The surface that the nanobody covered lay mainly along a helix near the N-terminus of the target, a TfoX N-terminal domain-containing protein from Ktedonobacterales. There, glutamines and glutamates were interspersed with hydrophobic side chains. Nothing was tested at the bench, and all structures and effects on binding were model predictions.

Target sequence: MALTEKQQQILIQVEQAAQFYPHLEITFRKMFGGGMIYNAGRPIGSLTKQGLSLKLNADDRDLLLQEPGAEPLQHDGEAPSKQYVIVPEQISAEPEQLGPWLERSVSYVLTIPVKPRKKR

Starting nanobody: QVQLVESGGGLVQAGGSLRLSCAASGSVFSKYVSGWYRQAPGKQRELVAAISSQDIILYADSVKGRFTLSRDNAKNTVYLQMNSLKPEDTAVYYCNVFKGVRYWGQGTQVTVSS

Predicted starting complex, target first:
Amino acid sequence: MALTEKQQQILIQVEQAAQFYPHLEITFRKMFGGGMIYNAGRPIGSLTKQGLSLKLNADDRDLLLQEPGAEPLQHDGEAPSKQYVIVPEQISAEPEQLGPWLERSVSYVLTIPVKPRKKR
Amino acid sequence: QVQLVESGGGLVQAGGSLRLSCAASGSVFSKYVSGWYRQAPGKQRELVAAISSQDIILYADSVKGRFTLSRDNAKNTVYLQMNSLKPEDTAVYYCNVFKGVRYWGQGTQVTVSS
């Protein structure tokens, strides 16, 4: 499924924002009519019809939700996400404004234990 | 420091075509967001087309279907193929790379006569 023009713009803006934080290793994988955004192989955000969302700890989630247009990510028929917050356009459109939120998301994800993937 | 040199501008009749080129002083187009902007007299500089390091391409609505952006990493060059040109496309066209800040070329004039 092809990315929409708005999704393409958002991915360009994410790449530009990541340049302010050279330690980030941001990648993107297409899936589910959009995709997932990763840092060093760990999911940090999603790109859906609702726009860009970022995985955030409780304090940063509450802070972002104070911005006009921010809301929890919510798929049809499901409860609102407890961690993923849709980044409003006034932030996602500005690489210098978006960058700190990418960093906050990455920092949060680093606190989450990694499940063992390989067993012999 | 990124140096960018545009070429390929000129005078063309409406309905015609031009191909702009932008050569870089280094291997930047495979690593950074780049593209083309334009500025008509009395107007603000506006995005025409952009390409990411991961080959995501975006066009302004006013040029979709008429302009094609491409990249040749071996030559450190990006191209803008402009077809079905209109008088409204008359502007100075600038190549751009975003590497922490925006780097610009000198610009190349495109003039489309009716």
């Amino acid at each position: 499924m092809a990315l929409t023009e708005k999704q393409q713009q958002i991915l360009i803006q994410v790449e530009q924002a990541a340049q302010f934080y050279p330690h980030l290793e941001i990648t993107f994988r297409k899936m589910f009519g959009g995709g997932m955004i990763y840092n060093a192989g760990r999911p940090i955000g999603s790109l859906t019809k609702q726009g860009l969302s970022l995985k955030l700890n409780a304090d940063d989630r509450d802070l972002l939700l104070q911005e006009p247009g921010a809301e929890p990510l919510q798929h049809d028929g499901e409860a609102p996400s407890k961690q993923y917050v849709i980044v409003p356009e006034q932030i996602s459109a500005e690489p210098e404004q978006l960058g700190p939120w990418l960093e906050r998301s990455v920092s949060y994800v680093l606190t989450i234990p990694v499940k063992p993937r390989k067993k012999r | 420091q990124v140096q960018l040199v545009e070429s390929g501008g000129g005078l063309v009749q409406a309905g015609g075509s031009l191909r702009l080129s932008c050569a870089a002083s280094g291997s930047v187009f495979s690593k950074y967001v780049s593209g083309w902007y334009r500025q008509a007299p009395g107007k603000q500089r506006e995005l025409v087309a952009a390409i990411s390091s991961q080959d995501i391409i975006l066009y302004a609505d006013s040029v979709k279907g008429r302009f094609t952006l491409s990249r040749d990493n071996a030559k450190n060059t990006v191209y803008l193929q402009m077809n079905s040109l209109k008088p409204e496309d008359t502007a100075v066209y600038y190549c751009n790379v975003f590497k922490g800040v925006r780097y610009w070329g000198q610009g190349t004039q495109v003039t489309v006569s009716s």

Residues were numbered sequentially along each chain, without an antibody scheme. In the binder's CDR1, Y32 lay against target Q19, and V33 against I12, E15 and Q16. In CDR2, S53 hydrogen-bonded to target E15, while I56 and L58 flanked target I12. In CDR3, F98 covered target Q16, Q19 and F20. Framework K64 formed a salt bridge with target E5.

The first mutant, V33->I, Q54->A and F98->Y, ranked far lower than the start. It could not be placed reliably on the target, so its contacts were unknown. Binder Q54 had been peripheral, but V33 and F98 both pressed on the helix around target Q16, where added bulk may have been hard to accommodate.

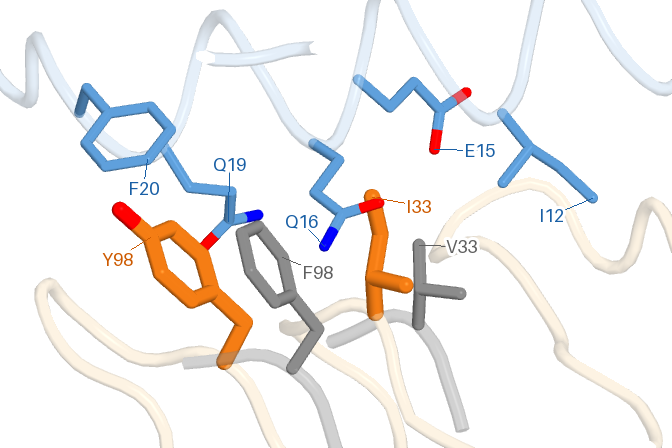
Binder changes F98->Y and V33->I near target I12, E15, Q16, Q19 and F20, with old side chains gray, new ones orange and target residues blue. Here and below, any dashes link polar atoms that lie close in one sampled model; the discussion ignores those that don't recur across predictions.

With I57->W, L58->F and F98->R, predicted binding was again much weaker, and no dependable pose emerged. Two aromatic rings had entered CDR2 near target Q8, Q9 and I12, and a long, charged side chain had replaced the ring beside target F20. Any of these could have disturbed the fit.

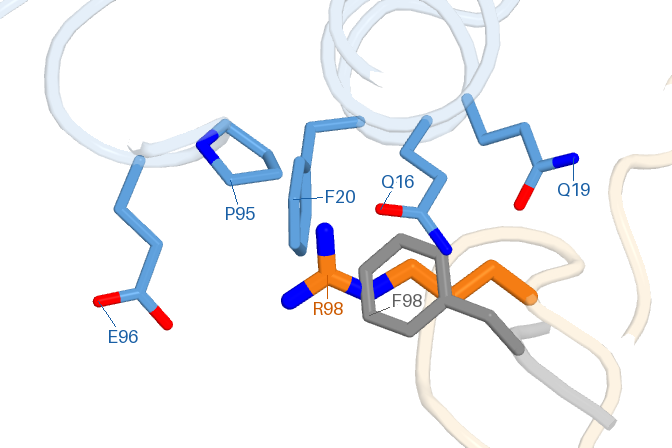
Binder change F98->R with target Q16, Q19, F20, P95 and E96.

Changing the same positions by I57->T, L58->Q and F98->S gave a mutant that ranked higher and became the running best. Binder S98 hydrogen-bonded to target Q16 and still touched F20, Q58 added a hydrogen bond to target Q13, and T57 remained marginal. Although V33 lost contact with target I12, it and K31 gained backbone hydrogen bonds to target Q19, and G100 now paired with Q19 backbone to backbone. A smaller residue at 98 may have let the loops settle onto the helix, but no change was tested alone.

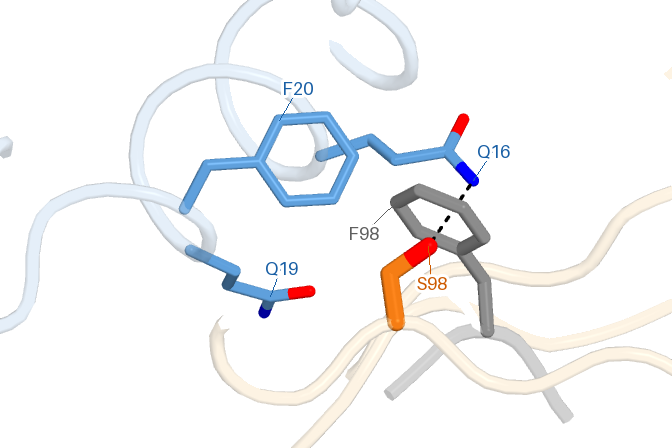
Binder change F98->S with target Q16, Q19 and F20.

G100->Y with R102->S ranked far below the new running best and gave no trustworthy complex. Binder R102 had lain against target F20 and formed a salt bridge with E96, on another helix, which serine could not replace. Tyrosine may also have strained the backbone through which G100 bonded to target Q19.

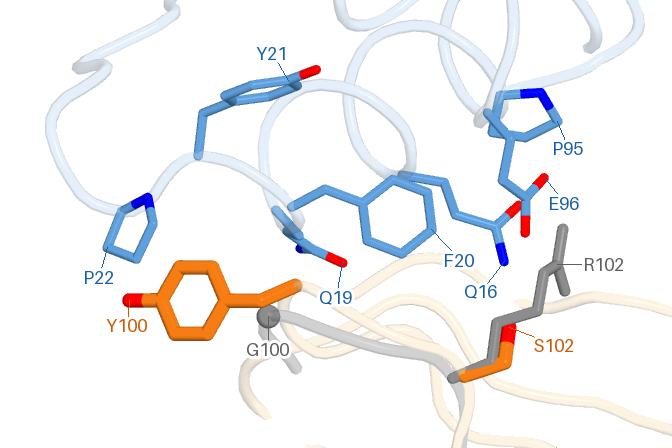
Binder changes R102->S and G100->Y, laid onto the earlier pose, near target Q16, Q19, F20, P95 and E96.

Predicted binding also fell sharply with Y32->S, S52->D and K99->Y, and the pose became uncertain. Binder S52 and K99 had made only slight contacts. However, the mutant removed the ring that lay on target Q19 and put an acid near target E15, where repulsion was plausible.

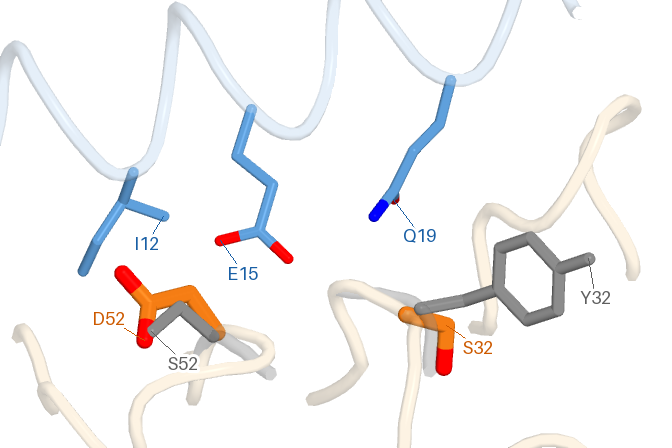
Binder changes S52->D and Y32->S, laid onto the earlier pose, with target I12, E15 and Q19.

The combination V33->T, S53->F and V101->D ranked much lower, without a credible binding geometry. Phenylalanine lacked the hydroxyl that binder S53 had offered target E15. Threonine made the contact at 33 more polar, and aspartate brought charge close to the hydrophobic ring of target F20.

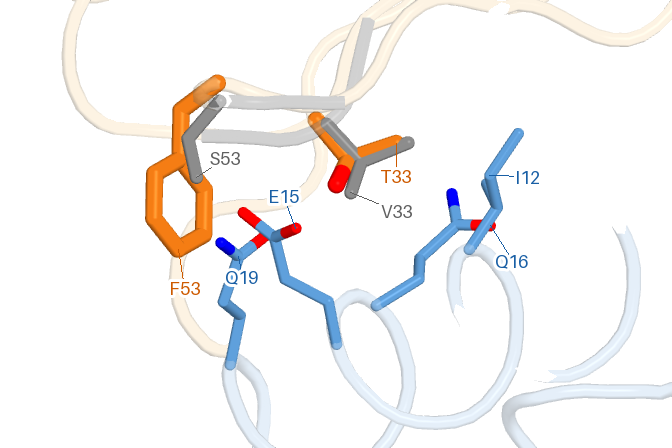
Binder changes V33->T and S53->F, laid onto the earlier pose, with target I12, E15, Q16 and Q19.

For N96->H and G100->V, predicted binding was far weaker, and the complex was poorly defined. Binder N96 had only grazed target Q16, whereas G100 had bonded to the backbone of Q19. Glycine permits conformations and close approaches that branched valine does not, making that change the likelier cause.

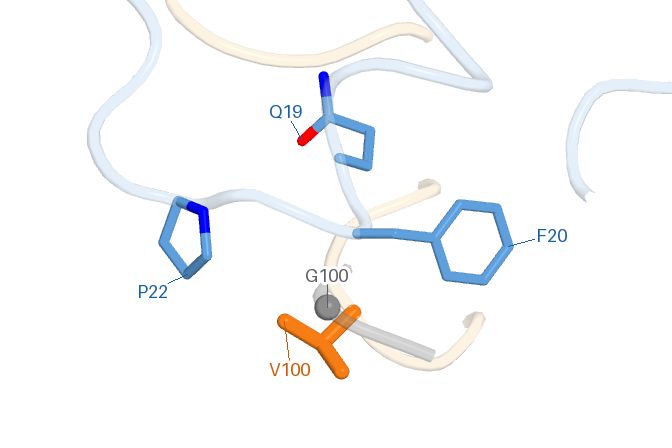
Binder change G100->V with target Q19, F20 and P22.

A mutant carrying V33->T, S52->G and G100->Y fell far down the ranking and could not be positioned with confidence. It altered binder V33 and G100, both of which had held target Q19 through backbone hydrogen bonds, while glycine at 52 may have loosened CDR2.

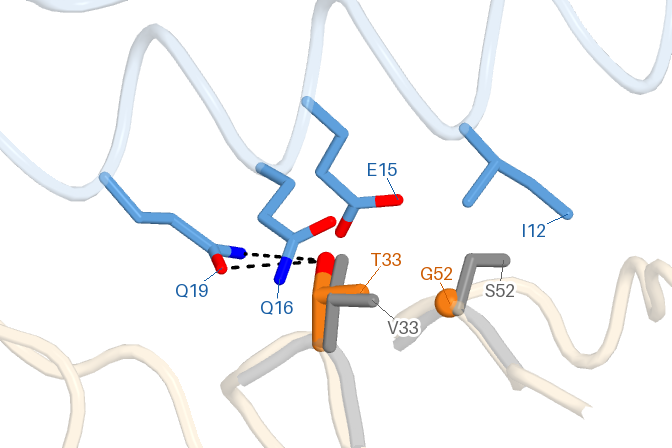
Binder changes V33->T and S52->G with target I12, E15, Q16 and Q19.

K31->E, Y32->F and S53->Y together ranked far lower, leaving the pose unresolved. Binder K31 had bonded to target Q19 through the backbone, and phenylalanine preserved the ring at 32. The bulky tyrosine was a more obvious suspect, since it probably could not reproduce the short-range bond from S53 to target E15.

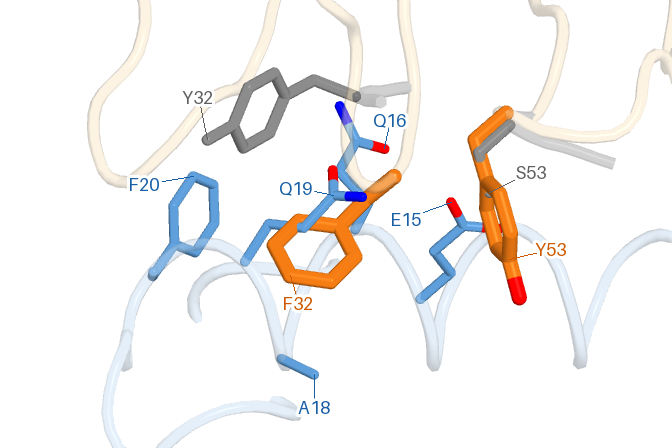
Binder changes Y32->F and S53->Y, laid onto the earlier pose, with target E15, Q16, A18, Q19 and F20.

The changes I56->V and G100->A made predicted binding much weaker. No reliable complex remained, although each altered only one methyl group. Valine offered less surface to target Q8 and I12, and even alanine may have hindered the close approach of binder position 100 to target Q19.

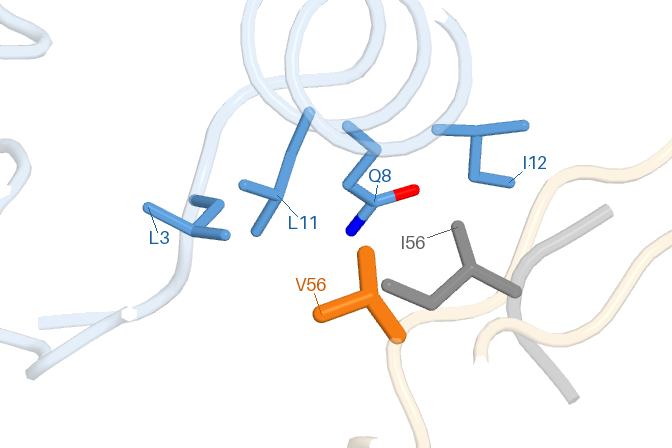
Binder change I56->V with target L3, Q8, L11 and I12.

With S53->T, T57->S and R102->K, the design ranked far lower and had no convincing pose. The hydroxyl facing target E15 and the positive charge facing target E96 were both retained, so the old contacts did not readily explain the result. Exact side-chain shape may have mattered.

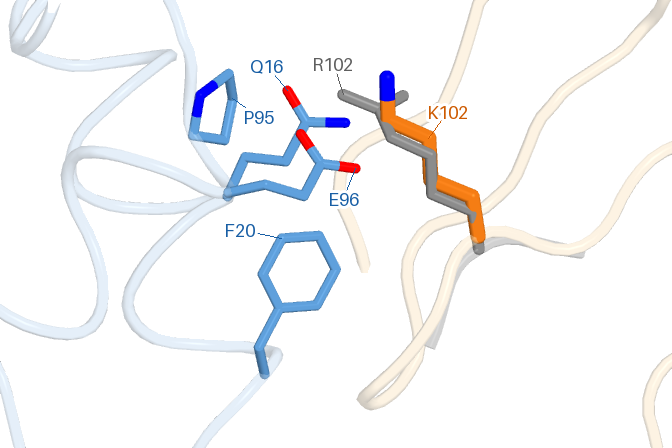
Binder change R102->K, laid onto the earlier pose, with target Q16, F20, P95 and E96.

S52->N with T57->Y left the ranking essentially unchanged, and the running best was kept. Binder N52 rested on target I12 and E15 and hydrogen-bonded to E15, where serine had hardly made contact. Y57 only brushed target Q8 and I12. The extra contacts thus brought no net predicted gain.

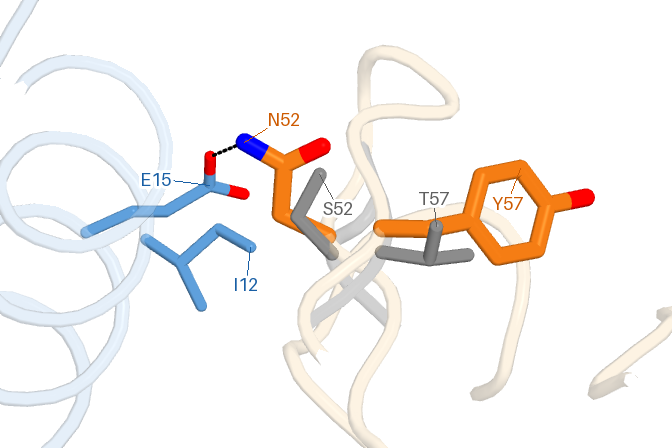
Binder changes S52->N and T57->Y with target I12 and E15.

Predicted binding dropped steeply for S98->G and G100->S, and the placement was unreliable. The mutant removed the binder hydroxyl facing target Q16 and added a side chain beside the backbone pairing with Q19. Moving the glycine within CDR3 may also have reshaped the loop.

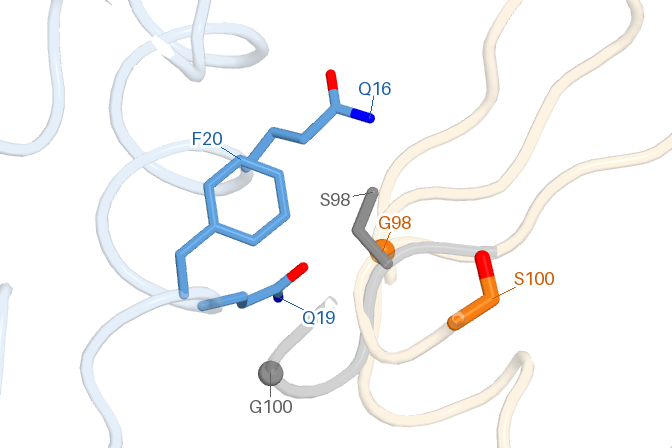
Binder changes S98->G and G100->S, laid onto the earlier pose, with target Q16, Q19 and F20.

The pair K99->R and R102->F ranked much lower, again with an uncertain pose. Binder K99 had scarcely reached target Q19, and arginine kept its charge. Phenylalanine at 102 might have stacked against target F20, but could not form the salt bridge with E96.

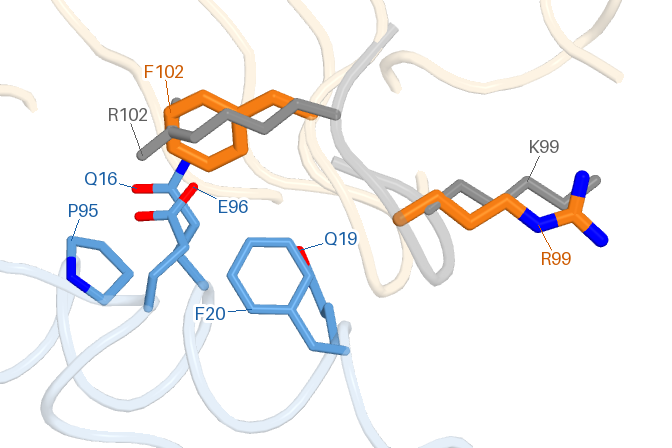
Binder changes R102->F and K99->R, laid onto the earlier pose, with target Q16, Q19, F20, P95 and E96.

Combining V33->T with R102->N gave far weaker predicted binding and no well-defined complex. Threonine put a hydroxyl where binder V33 had nestled against target E15 and Q16, while short, neutral asparagine gave up the charge pairing with target E96. Their separate effects could not be distinguished.

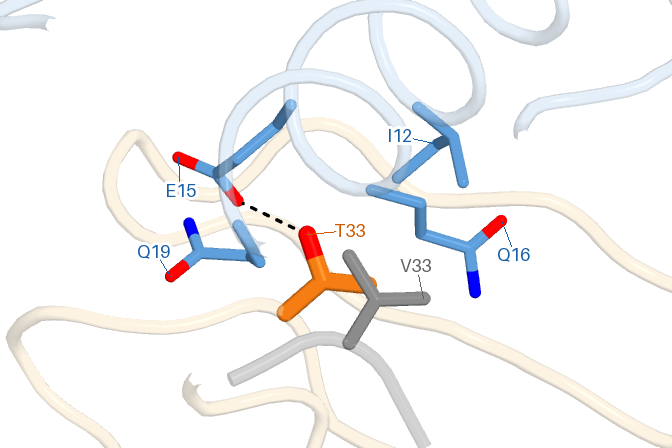
Binder change V33->T with target I12, E15, Q16 and Q19.

Predicted binding was stronger with I56->F and Q58->S, and this mutant became the running best. Binder I56 had touched target Q8 and I12, whereas F56 also reached L3 and L11, and V33 regained contact with I12. S58 stayed against target Q9 but lost the hydrogen bond to Q13. Fuller coverage of the hydrophobic patch probably contributed, although serine may have helped by leaving room.

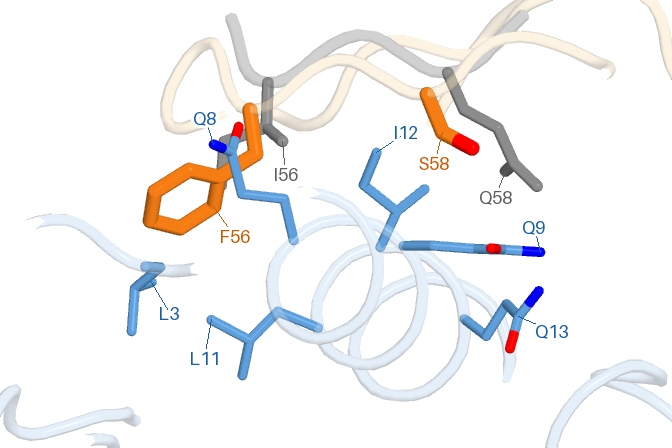
Binder changes I56->F and Q58->S with target L3, Q8, Q9, L11, I12 and Q13.

On that background, T57->L and S58->E ranked lower. Binder L57 remained marginal, just touching target I12, while E58 kept the contact with Q9 and restored a hydrogen bond to Q13. These contacts did not explain the decline, though placing a charge at the interface may have cost more than the bond returned.

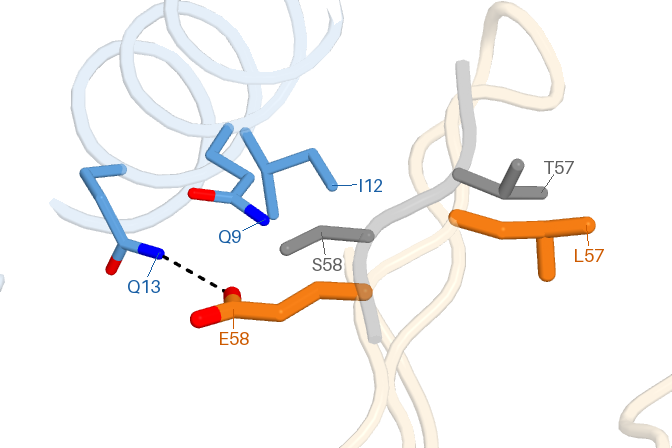
Binder changes S58->E and T57->L with target Q9, I12 and Q13.

The best design overall therefore carried I56->F, I57->T, L58->S and F98->S. It ranked far higher than the start, and its interface was predicted with moderate confidence.

Final nanobody: QVQLVESGGGLVQAGGSLRLSCAASGSVFSKYVSGWYRQAPGKQRELVAAISSQDFTSYADSVKGRFTLSRDNAKNTVYLQMNSLKPEDTAVYYCNVSKGVRYWGQGTQVTVSS

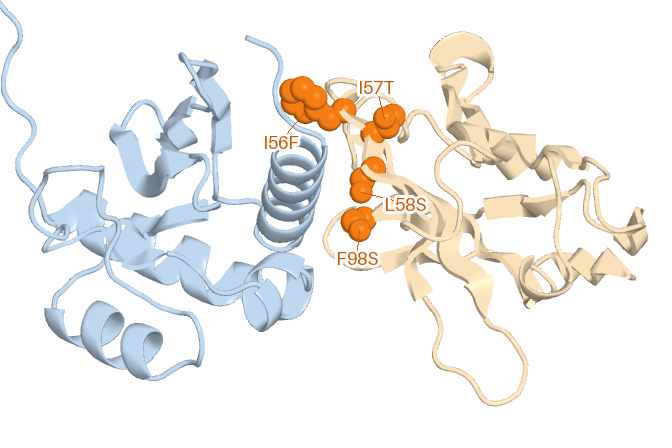
The whole final complex, with the target pale blue, the binder pale orange and side chains that differ from the start as orange spheres.

Because every mutant combined changes, the preferences at single positions remained inferences. The predictions favored an aromatic residue at binder 56, covering target L3, Q8, L11 and I12, and small polar residues at 58 and 98, facing target Q9 and Q16. They favored keeping binder K31, Y32, V33 and G100 around target Q19, S53 against target E15, and R102 against target F20 and E96, with K64 paired to target E5 at the other end. Positions 52 and 57 allowed some variation. The changes to avoid were any of those tried at 33, 53, 100 or 102, which appeared only in mutants that ranked far lower, along with bulky residues at 98 and, less certainly, acids at 52 or 58.